Substitutions in a nanobody designed against an SseB-like protein

The surface covered by this nanobody combines an exposed strand, bearing arginine and aromatic side chains, with a neighboring patch formed by a tryptophan and a largely nonpolar loop. It belongs to a type III secretion system SseB-like protein from Micrococcales. All structures and changes in binding described here are computed, and none has been checked by experiment.

Target sequence: MEGTEIAADDAAFRSDSLASALEAQDTVAVALALRNDGVIVPLLDVEGPVQVRVFRRGDADKYMLLLFSSAATYVTMVPEESDHRVLKYDAATLLEFLQQNVGVLEAVWFDVAGPHAMQAAPEDVIAALELPRAE

Starting nanobody: QVQLQESGGGLVQPGGSLRLSCAASGSISRIIFQGWYRQAPGKQREQVATILLGGNIFYADSVKGRFTISRDNAKNTVYLQMNSLKPEDTAVYYCNAETLGVNGIFEESWGQGTQVTVSS

The predicted pose of the binder on its target:
């Protein structure tokens, strides 16, 4: 796991390149930000191994993966919670999580409660992250 | 809990216009998603237009350029202006709102539905 647990209001936990790409609503720039920087992932507030917090609509069979350009944009979604656990995922970690979970995910959302939200199909995010890299 | 009340459906000729309204009441401060879905007979319910807490708007491809969603926060009301209506827009239109519950499950609230019929 490539991230570090800190309070959600810590300014060091953000991706300015992802935030800029989302503001532009530029899907290529989003893909580049995910590949070259990272994304803020919410965690369950539990003891033991780190667990990603996934979300679900009502009685839906599948979950949503909610991803954030900063801890601050996550806090906007859950302002009444007193403790905001996040990690910053790099491209390899995010790709592994998506590949392992694509069968139970219906959508990925970036900054869902923020001013520049973007939705993506999980398969499209996987495809963007699977572009060839050096061995 | 969020309560939703739709109005504005009806019968209209192709090329005509309708404006749907959805008034929200109750625990409205935590609504993350608001918008409109529609369901034609024998088809699955589909997203039409969604407006997020932060103001971002998403439309289904089939309605882009013809439909406009807007929100009046002072009245807690979301509107769907439907222009250039086509027979394929015939459906029951449902207002939707989703709030985040404490366990990471979005709680869905739906209106009763309002019939829109486009026929000559």
């Amino acid at each position: 796991m490539e991230g570090t647990e800190i309070a959600a209001d810590d300014a060091a936990f953000r991706s300015d390149s992802l935030a800029s790409a989302l503001e532009a609503q530029d899907t290529v720039a989003v893909a580049l930000a995910l590949r070259n920087d990272g994304v803020i992932v919410p965690l369950l507030d539990v003891e033991g191994p780190v667990q990603v917090r996934v979300f679900r609509r009502g009685d839906a069979d599948k979950y949503m993966l909610l991803l954030f350009s900063s801890a601050a944009t996550y806090v906007t979604m859950v302002p009444e919670e007193s403790d905001h656990r996040v990690l910053k995922y790099d491209a390899a970690t995010l790709l592994e999580f998506l590949q392992q979970n694509v069968g139970v995910l219906e959508a990925v959302w970036f900054d869902v409660a923020g001013p520049h939200a973007m939705q993506a199909a999980p398969e499209d995010v996987i495809a963007a992250l699977e572009l060839p890299r050096a061995e | 809990q969020v309560q939703l009340q739709e109005s504005g459906g009806g019968l209209v000729q192709p090329g005509g216009s309708l404006r749907l309204s959805c008034a929200a009441s109750g625990s409205i401060s935590r609504i993350i998603f608001q918008g409109w879905y529609r369901q034609a007979p024998g088809k699955q319910r589909e997203q039409v237009a969604t407006i997020l807490l932060g103001g971002n708007i998403f439309y289904a491809d089939s309605v882009k350029g013809r439909f406009t969603i807007s929100r009046d926060n002072a009245k807690n009301t979301v509107y769907l202006q439907m222009n250039s209506l086509k027979p394929e827009d015939t459906a029951v239109y449902y207002c939707n709102a989703e709030t985040l519950g404490v366990n990471g499950i979005f709680e869905e609230s739906w209106g009763q539905g309002t019939q829109v019929t486009v026929s000559s």

Residues are numbered sequentially along each chain, without an antibody numbering scheme. Every substitution is in the binder, and each trial is compared with the current lead, initially the starting nanobody.

Trial 1 makes Phe106Ile in CDR3. The phenylalanine rests against target Phe55, Arg56, Met64 and Leu66, and its backbone hydrogen-bonds to those of target Arg56 and Gly58. The predicted effect is negative, and Phe106 stays. The variant cannot be placed reliably on the target, so its contacts are unknown. A smaller, β-branched side chain may fill this nonpolar site less well than the ring.

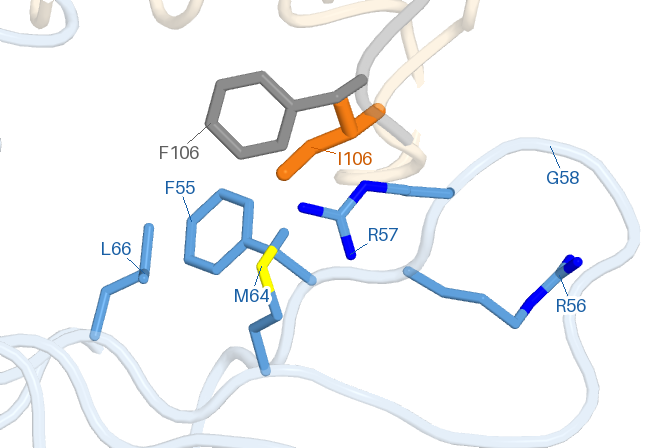
Phe106Ile, with the old side chain in gray, the new one in orange, and target residues including Phe55, Arg56, Met64 and Leu66 in blue. The close-ups each come from a single predicted structure, whose polar contacts are dashed; only those that persist from model to model count as bonds in the text.

Trial 2 tests Glu108Asn, at a CDR3 residue lying against target Gly58. Predicted affinity is higher, and the variant becomes the current lead. Asn108 only grazes target Gly58 and Asp59, so the benefit may come from removing a negative charge near that aspartate.

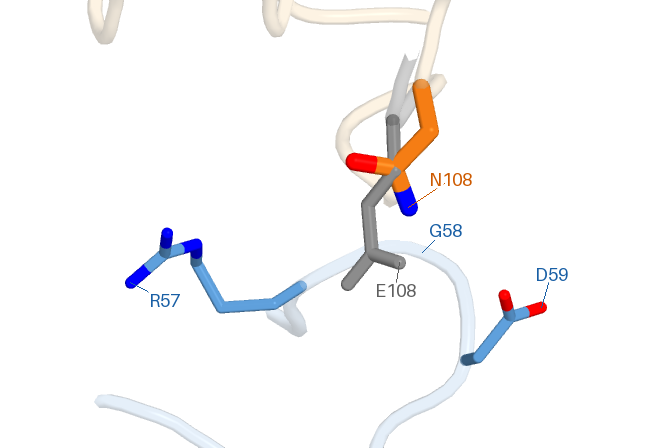
Glu108Asn beside target Arg57, Gly58 and Asp59.

Trial 3 introduces Gly104Asp in CDR3, where the glycine pairs with the backbone of target Arg56. The substitution is predicted to be advantageous and is carried forward. Asp104 keeps the backbone bond, contacts target Arg53 and Phe55, and forms a salt bridge with Arg53. These additions probably outweigh the loss of a hydrogen bond between binder Tyr37 and target Arg57.

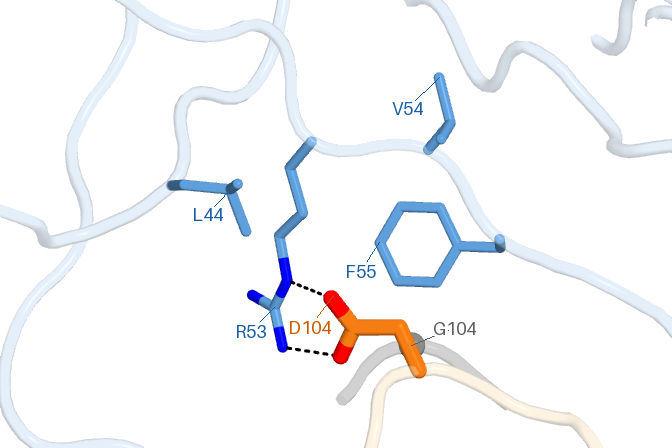
Gly104Asp with target Leu44, Arg53, Val54 and Phe55.

In trial 4, Ile28Thr changes a CDR1 residue that has no persistent contact with the target. Predicted affinity is about the same, and the current lead is kept. The threonine also stays clear of the target, which may explain why its polarity matters little.

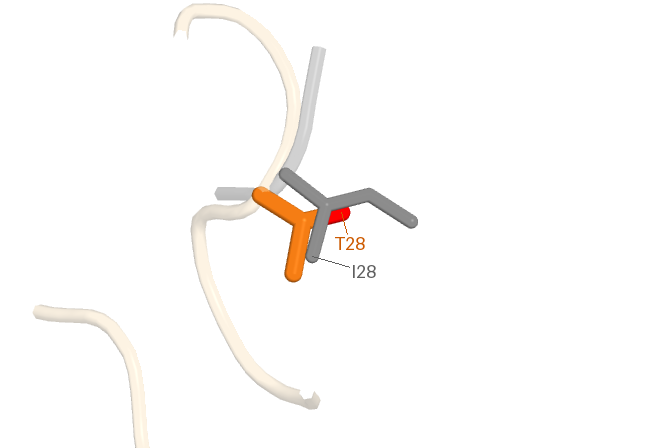
Ile28Thr, with no target residue near enough to be drawn.

Trial 5 combines Arg30Val/Phe33Trp/Gly54Leu. In CDR1, Arg30 forms a salt bridge with target Glu80, and Phe33 touches target Arg57, Trp109 and Val112. In CDR2, Gly54 skims the target loop from Ala113 to Pro115. The predicted effect is neutral, and the set is not adopted.

Val30 meets target Pro79 in place of the salt bridge, and Trp33 retains only target Trp109. Leu54 lies along the loop, reaches target Thr73 and Thr76, and makes a backbone hydrogen bond with target Ala113. Nearby contacts also shift: binder Ile32 and Leu52 gain target Ala113, while Leu52 leaves target Trp109 and binder Asn56 loses its hydrogen bond to target Ala117. Gains and losses may roughly cancel.

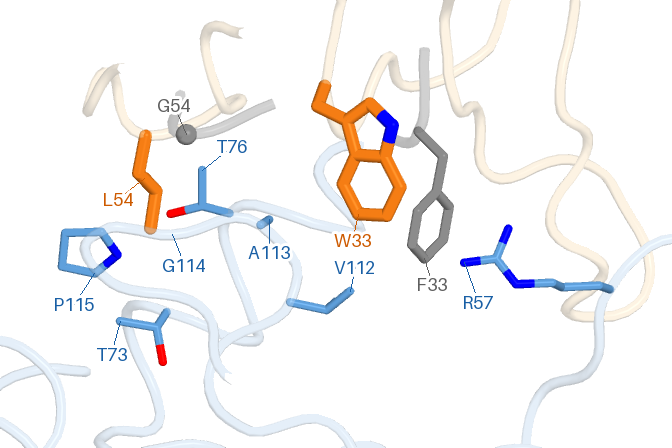
Gly54Leu and Phe33Trp with target Arg57, Thr73, Thr76 and Val112 through Pro115.

Trial 6 makes Ser29Thr, at a CDR1 serine with no lasting hold on the target. It is predicted to be tolerated, without benefit, and the current lead stands. Thr29 brushes target Glu80, apparently too lightly to matter.

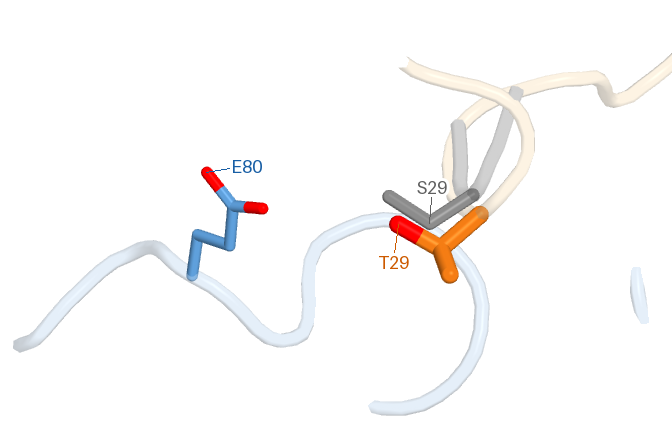
Ser29Thr near target Glu80.

Trial 7 takes Gly54Leu alone, replacing the glycine at the fringe of target Ala113, Gly114 and Pro115. By the model, the variant is about as likely to bind, so Gly54 remains. Leucine makes fuller contact with the same loop, suggesting that there is room here but little to gain by filling it.

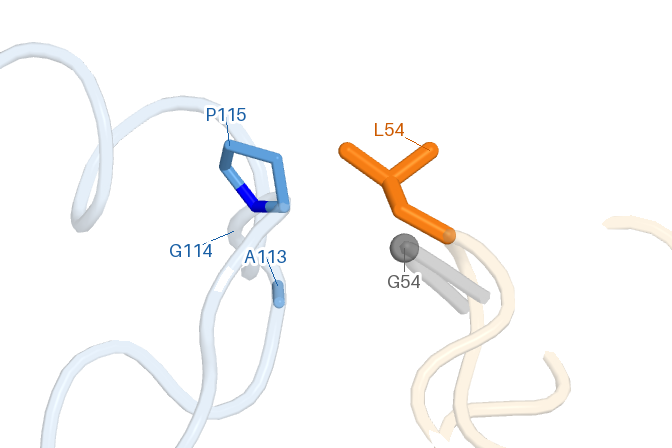
Gly54Leu beside target Ala113, Gly114 and Pro115.

Trial 8 introduces Asn56Trp/Glu98Met/Ile105Thr. Asn56 in CDR2 sits against target His116 and Ala117 and hydrogen-bonds to their backbone. In CDR3, Glu98 forms a salt bridge with target Arg57, and Ile105 leans on target Arg56. Predicted affinity is much lower, and the set is discarded.

Trp56 contacts target Trp109 and Gln119 without the former hydrogen bonds, and binder Phe58 loses its contact with Trp109. Met98 touches target Arg57 but cannot pair with its charge, while Thr105 contacts target Arg56 and Gly58. The lost polar interactions plausibly outweigh a new backbone bond between binder Gly54 and target Ala117, although no single substitution can be blamed.

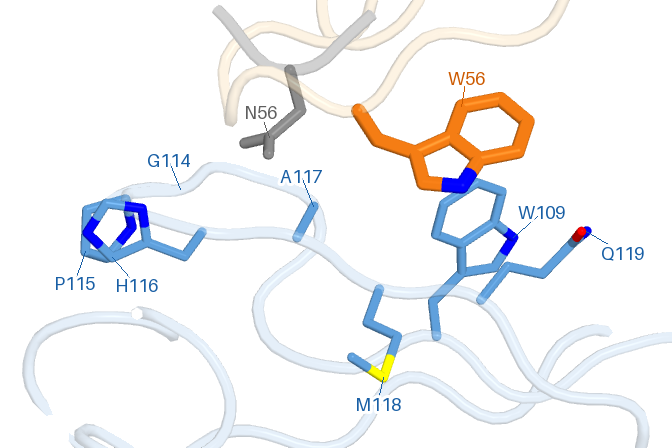
Asn56Trp with target Trp109 and Gly114 through Gln119.

In trial 9, Ile105Lys replaces the side chain lying on target Arg56. Predicted affinity is essentially unchanged, and Ile105 is retained. Lysine brings a positive charge close to that arginine, but it also contacts target Gly58, and binder Phe33 gains target Met64. These contacts may offset the repulsion.

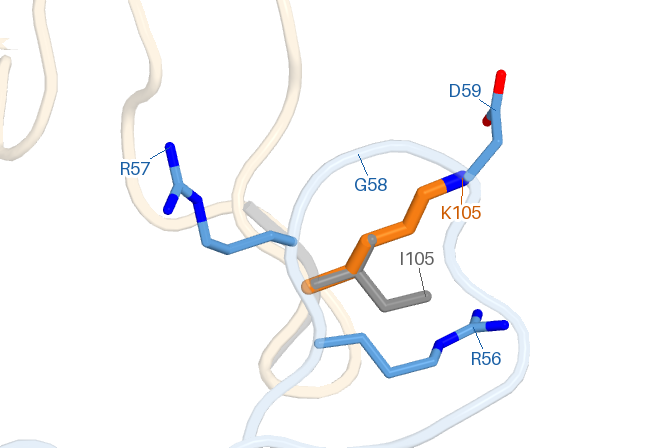
Ile105Lys alongside target Arg56, Arg57, Gly58 and Asp59.

Trial 10 tests Asp104Ile. The aspartate touches target Phe55, pairs its charge with target Arg53 and bonds through its backbone to target Arg56. The substitution is predicted to be strongly damaging, and Asp104 stays. Ile104 preserves the backbone bond, but its side chain moves to target Val54, and target Arg53 instead hydrogen-bonds to the backbone of binder Asn103. Since both glycine and isoleucine fare worse than aspartate, the carboxylate probably matters more than bulk.

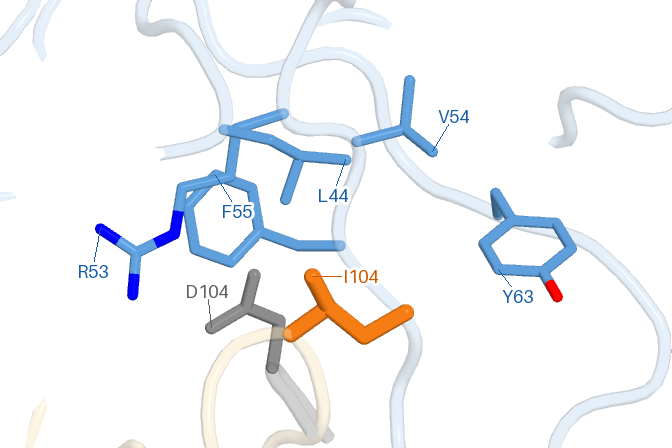
Asp104Ile with target Leu44, Arg53, Val54, Phe55 and Tyr63.

Trial 11 combines Ile32Gln/Ile105Leu/Asn108Thr. Ile32 in CDR1 contacts target Val112, Ile105 contacts target Arg56, and Asn108 just reaches target Gly58. The variant is far less likely to bind, by the model, and is dropped. Gln32 makes only glancing contact with target Met77, Val112 and Ala113. Leu105 extends along target Arg56 to Gly58, and Thr108 has no stable partner. Placing a polar amide at a nonpolar patch is one plausible cost, but the trial does not separate the substitutions.

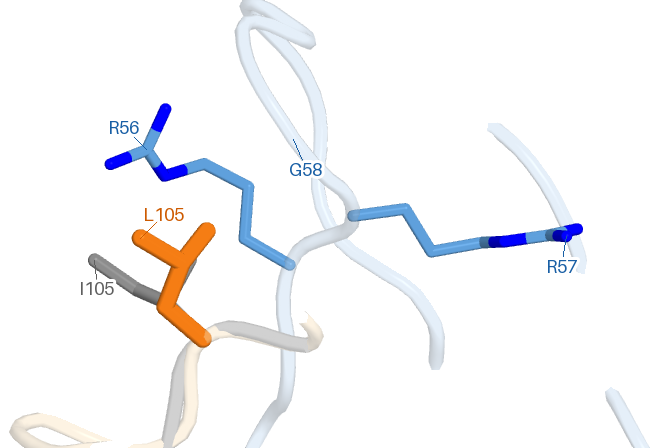
Ile105Leu beside target Arg56, Arg57 and Gly58.

Trial 12 makes Leu52Met in CDR2, where leucine sits against target Trp109 and Val112. Predicted affinity is lower, so Leu52 is kept. Methionine retains Trp109 but exchanges Val112 for target Ala117. Binder Ile32 also loses target Val112, and binder Phe58 loses target Trp109. The branched leucine appears to support a hydrophobic cluster that the longer, more flexible methionine unsettles.

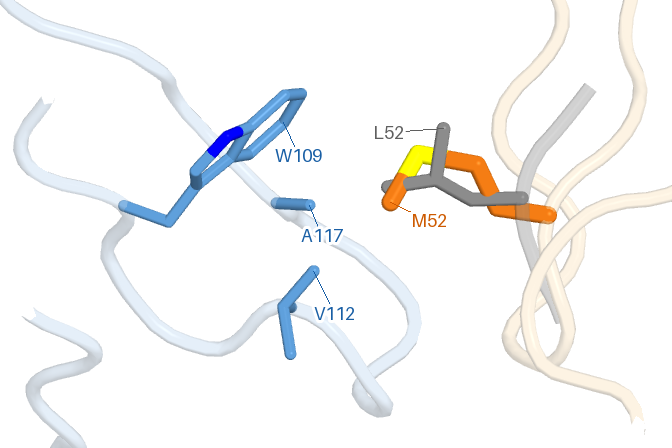
Leu52Met with target Trp109, Val112 and Ala117.

Trial 13 introduces Asn56Ser/Ile57Thr/Asn103Asp. Asn56 hydrogen-bonds to the backbone of target His116 and Ala117, whereas Ile57 in CDR2 and Asn103 in CDR3 make no consistent target contact. The predicted effect is positive, and all three substitutions enter the current lead.

Ser56 bonds to the backbone of target Pro115 and Ala117, while Thr57 and Asp103 remain unengaged. Binder Phe33 gains target Met64, and binder Leu53 gains target Ala113. The shorter serine may let CDR2 settle closer, and Asp103 may complement the target's arginines from a distance, but the individual contributions are unresolved.

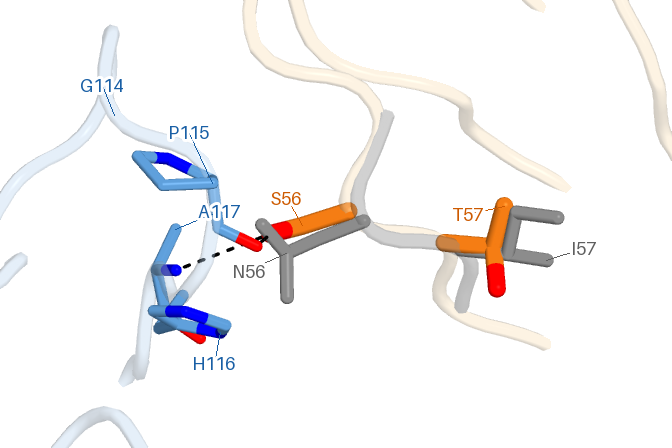
Asn56Ser and Ile57Thr near target Gly114, Pro115, His116 and Ala117.

Trial 14 tests Leu52Ile/Leu53His/Ile105Leu. Leu52 touches target Trp109 and Val112, Leu53 touches target Ala113, and Ile105 touches target Arg56. The predicted effect is strongly negative, and the current lead is unchanged. Ile52 keeps the same partners, His53 only skims target Thr76 and Ala113, and Leu105 adds target Gly58. Binder Phe33 loses target Met64. Looser nonpolar packing may contribute, though these modest changes do not fully explain so large a drop. Ile105Leu is shared with trial 11 but is not tested alone.

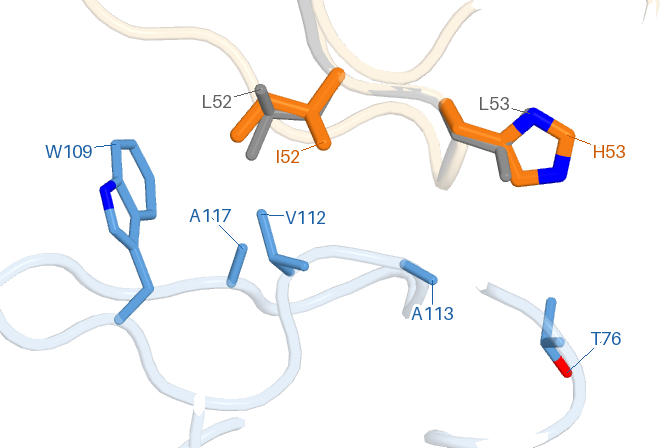
Leu52Ile and Leu53His with target Thr76, Trp109, Val112, Ala113 and Ala117.

Trial 15 combines Phe33Asn/Ser56Asn/Phe106Tyr. Phe33 contacts target Arg57, Met64, Trp109 and Val112, and Ser56 bonds to the backbone of target Pro115 and Ala117. Phe106 rests on target Phe55 and Met64 while pairing with the target backbone. By the model, this variant is much less likely to bind, and it is set aside. No dependable arrangement of the complex emerges. Losing the ring at position 33 or adding a hydroxyl at position 106 could disturb nonpolar packing, and the return to Asn56 may also contribute.

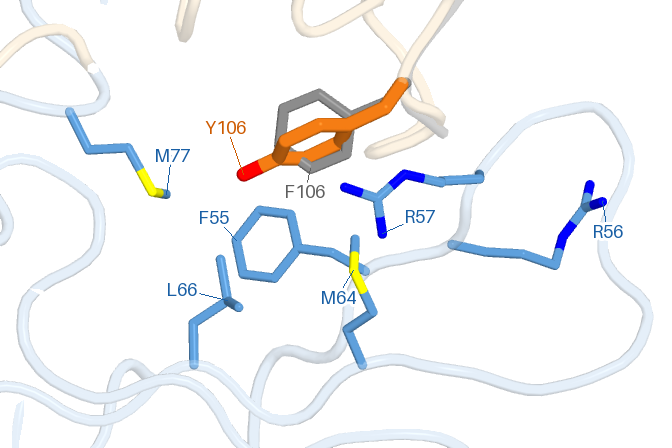
Phe106Tyr with target Phe55, Arg56, Arg57, Met64, Leu66 and Met77.

Trial 16 repeats Ser29Thr in the current lead, where the serine now lightly touches target Glu80. The predicted effect is neutral, and Ser29 stays. Threonine makes no sustained contact, consistent with a peripheral role for this position.

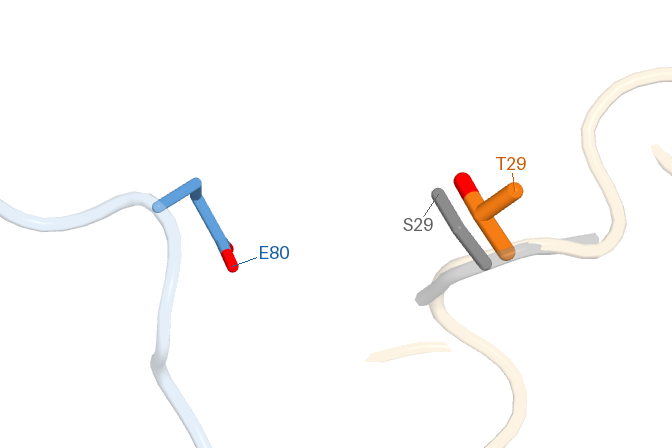
Ser29Thr shown with target Glu80.

The best design overall is the one from trial 13, carrying Asn56Ser/Ile57Thr/Asn103Asp/Gly104Asp/Glu108Asn. Its predicted affinity is much higher than that of the starting nanobody, and its interface is modelled with confidence.

Final nanobody: QVQLQESGGGLVQPGGSLRLSCAASGSISRIIFQGWYRQAPGKQREQVATILLGGSTFYADSVKGRFTISRDNAKNTVYLQMNSLKPEDTAVYYCNAETLGVDDIFENSWGQGTQVTVSS

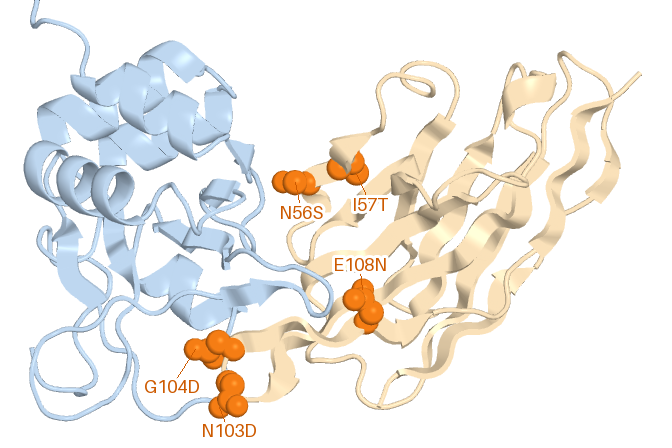
The whole final complex, with the target in pale blue, the binder in pale orange and the side chains that differ from the start as orange spheres.

The predictions favor a binder whose CDR3 pairs with the target's exposed strand and complements its charge. Binder positions 104 and 106 supply the backbone bonds, with an aspartate at 104 facing target Arg53 and a phenylalanine at 106 covering target Phe55 and Met64. At binder position 108, near target Asp59, neutral asparagine is preferred to glutamate. The best design also keeps salt bridges from binder Glu98 to target Arg57 and from binder Arg30 to target Glu80, though neither is tested alone.

Around target Trp109 and Val112, the predictions favor a nonpolar cluster of binder Ile32, Phe33, Leu52 and Phe58, with the clearest evidence for leucine at 52. Combined substitutions suggest, less firmly, a small hydrogen-bonding residue at binder position 56 and caution with polar residues at 32, 33 and 53. The individual substitutions to avoid are isoleucine at 104 or 106 and methionine at 52, while those tried alone at 28, 29, 54 and 105 bring no predicted gain.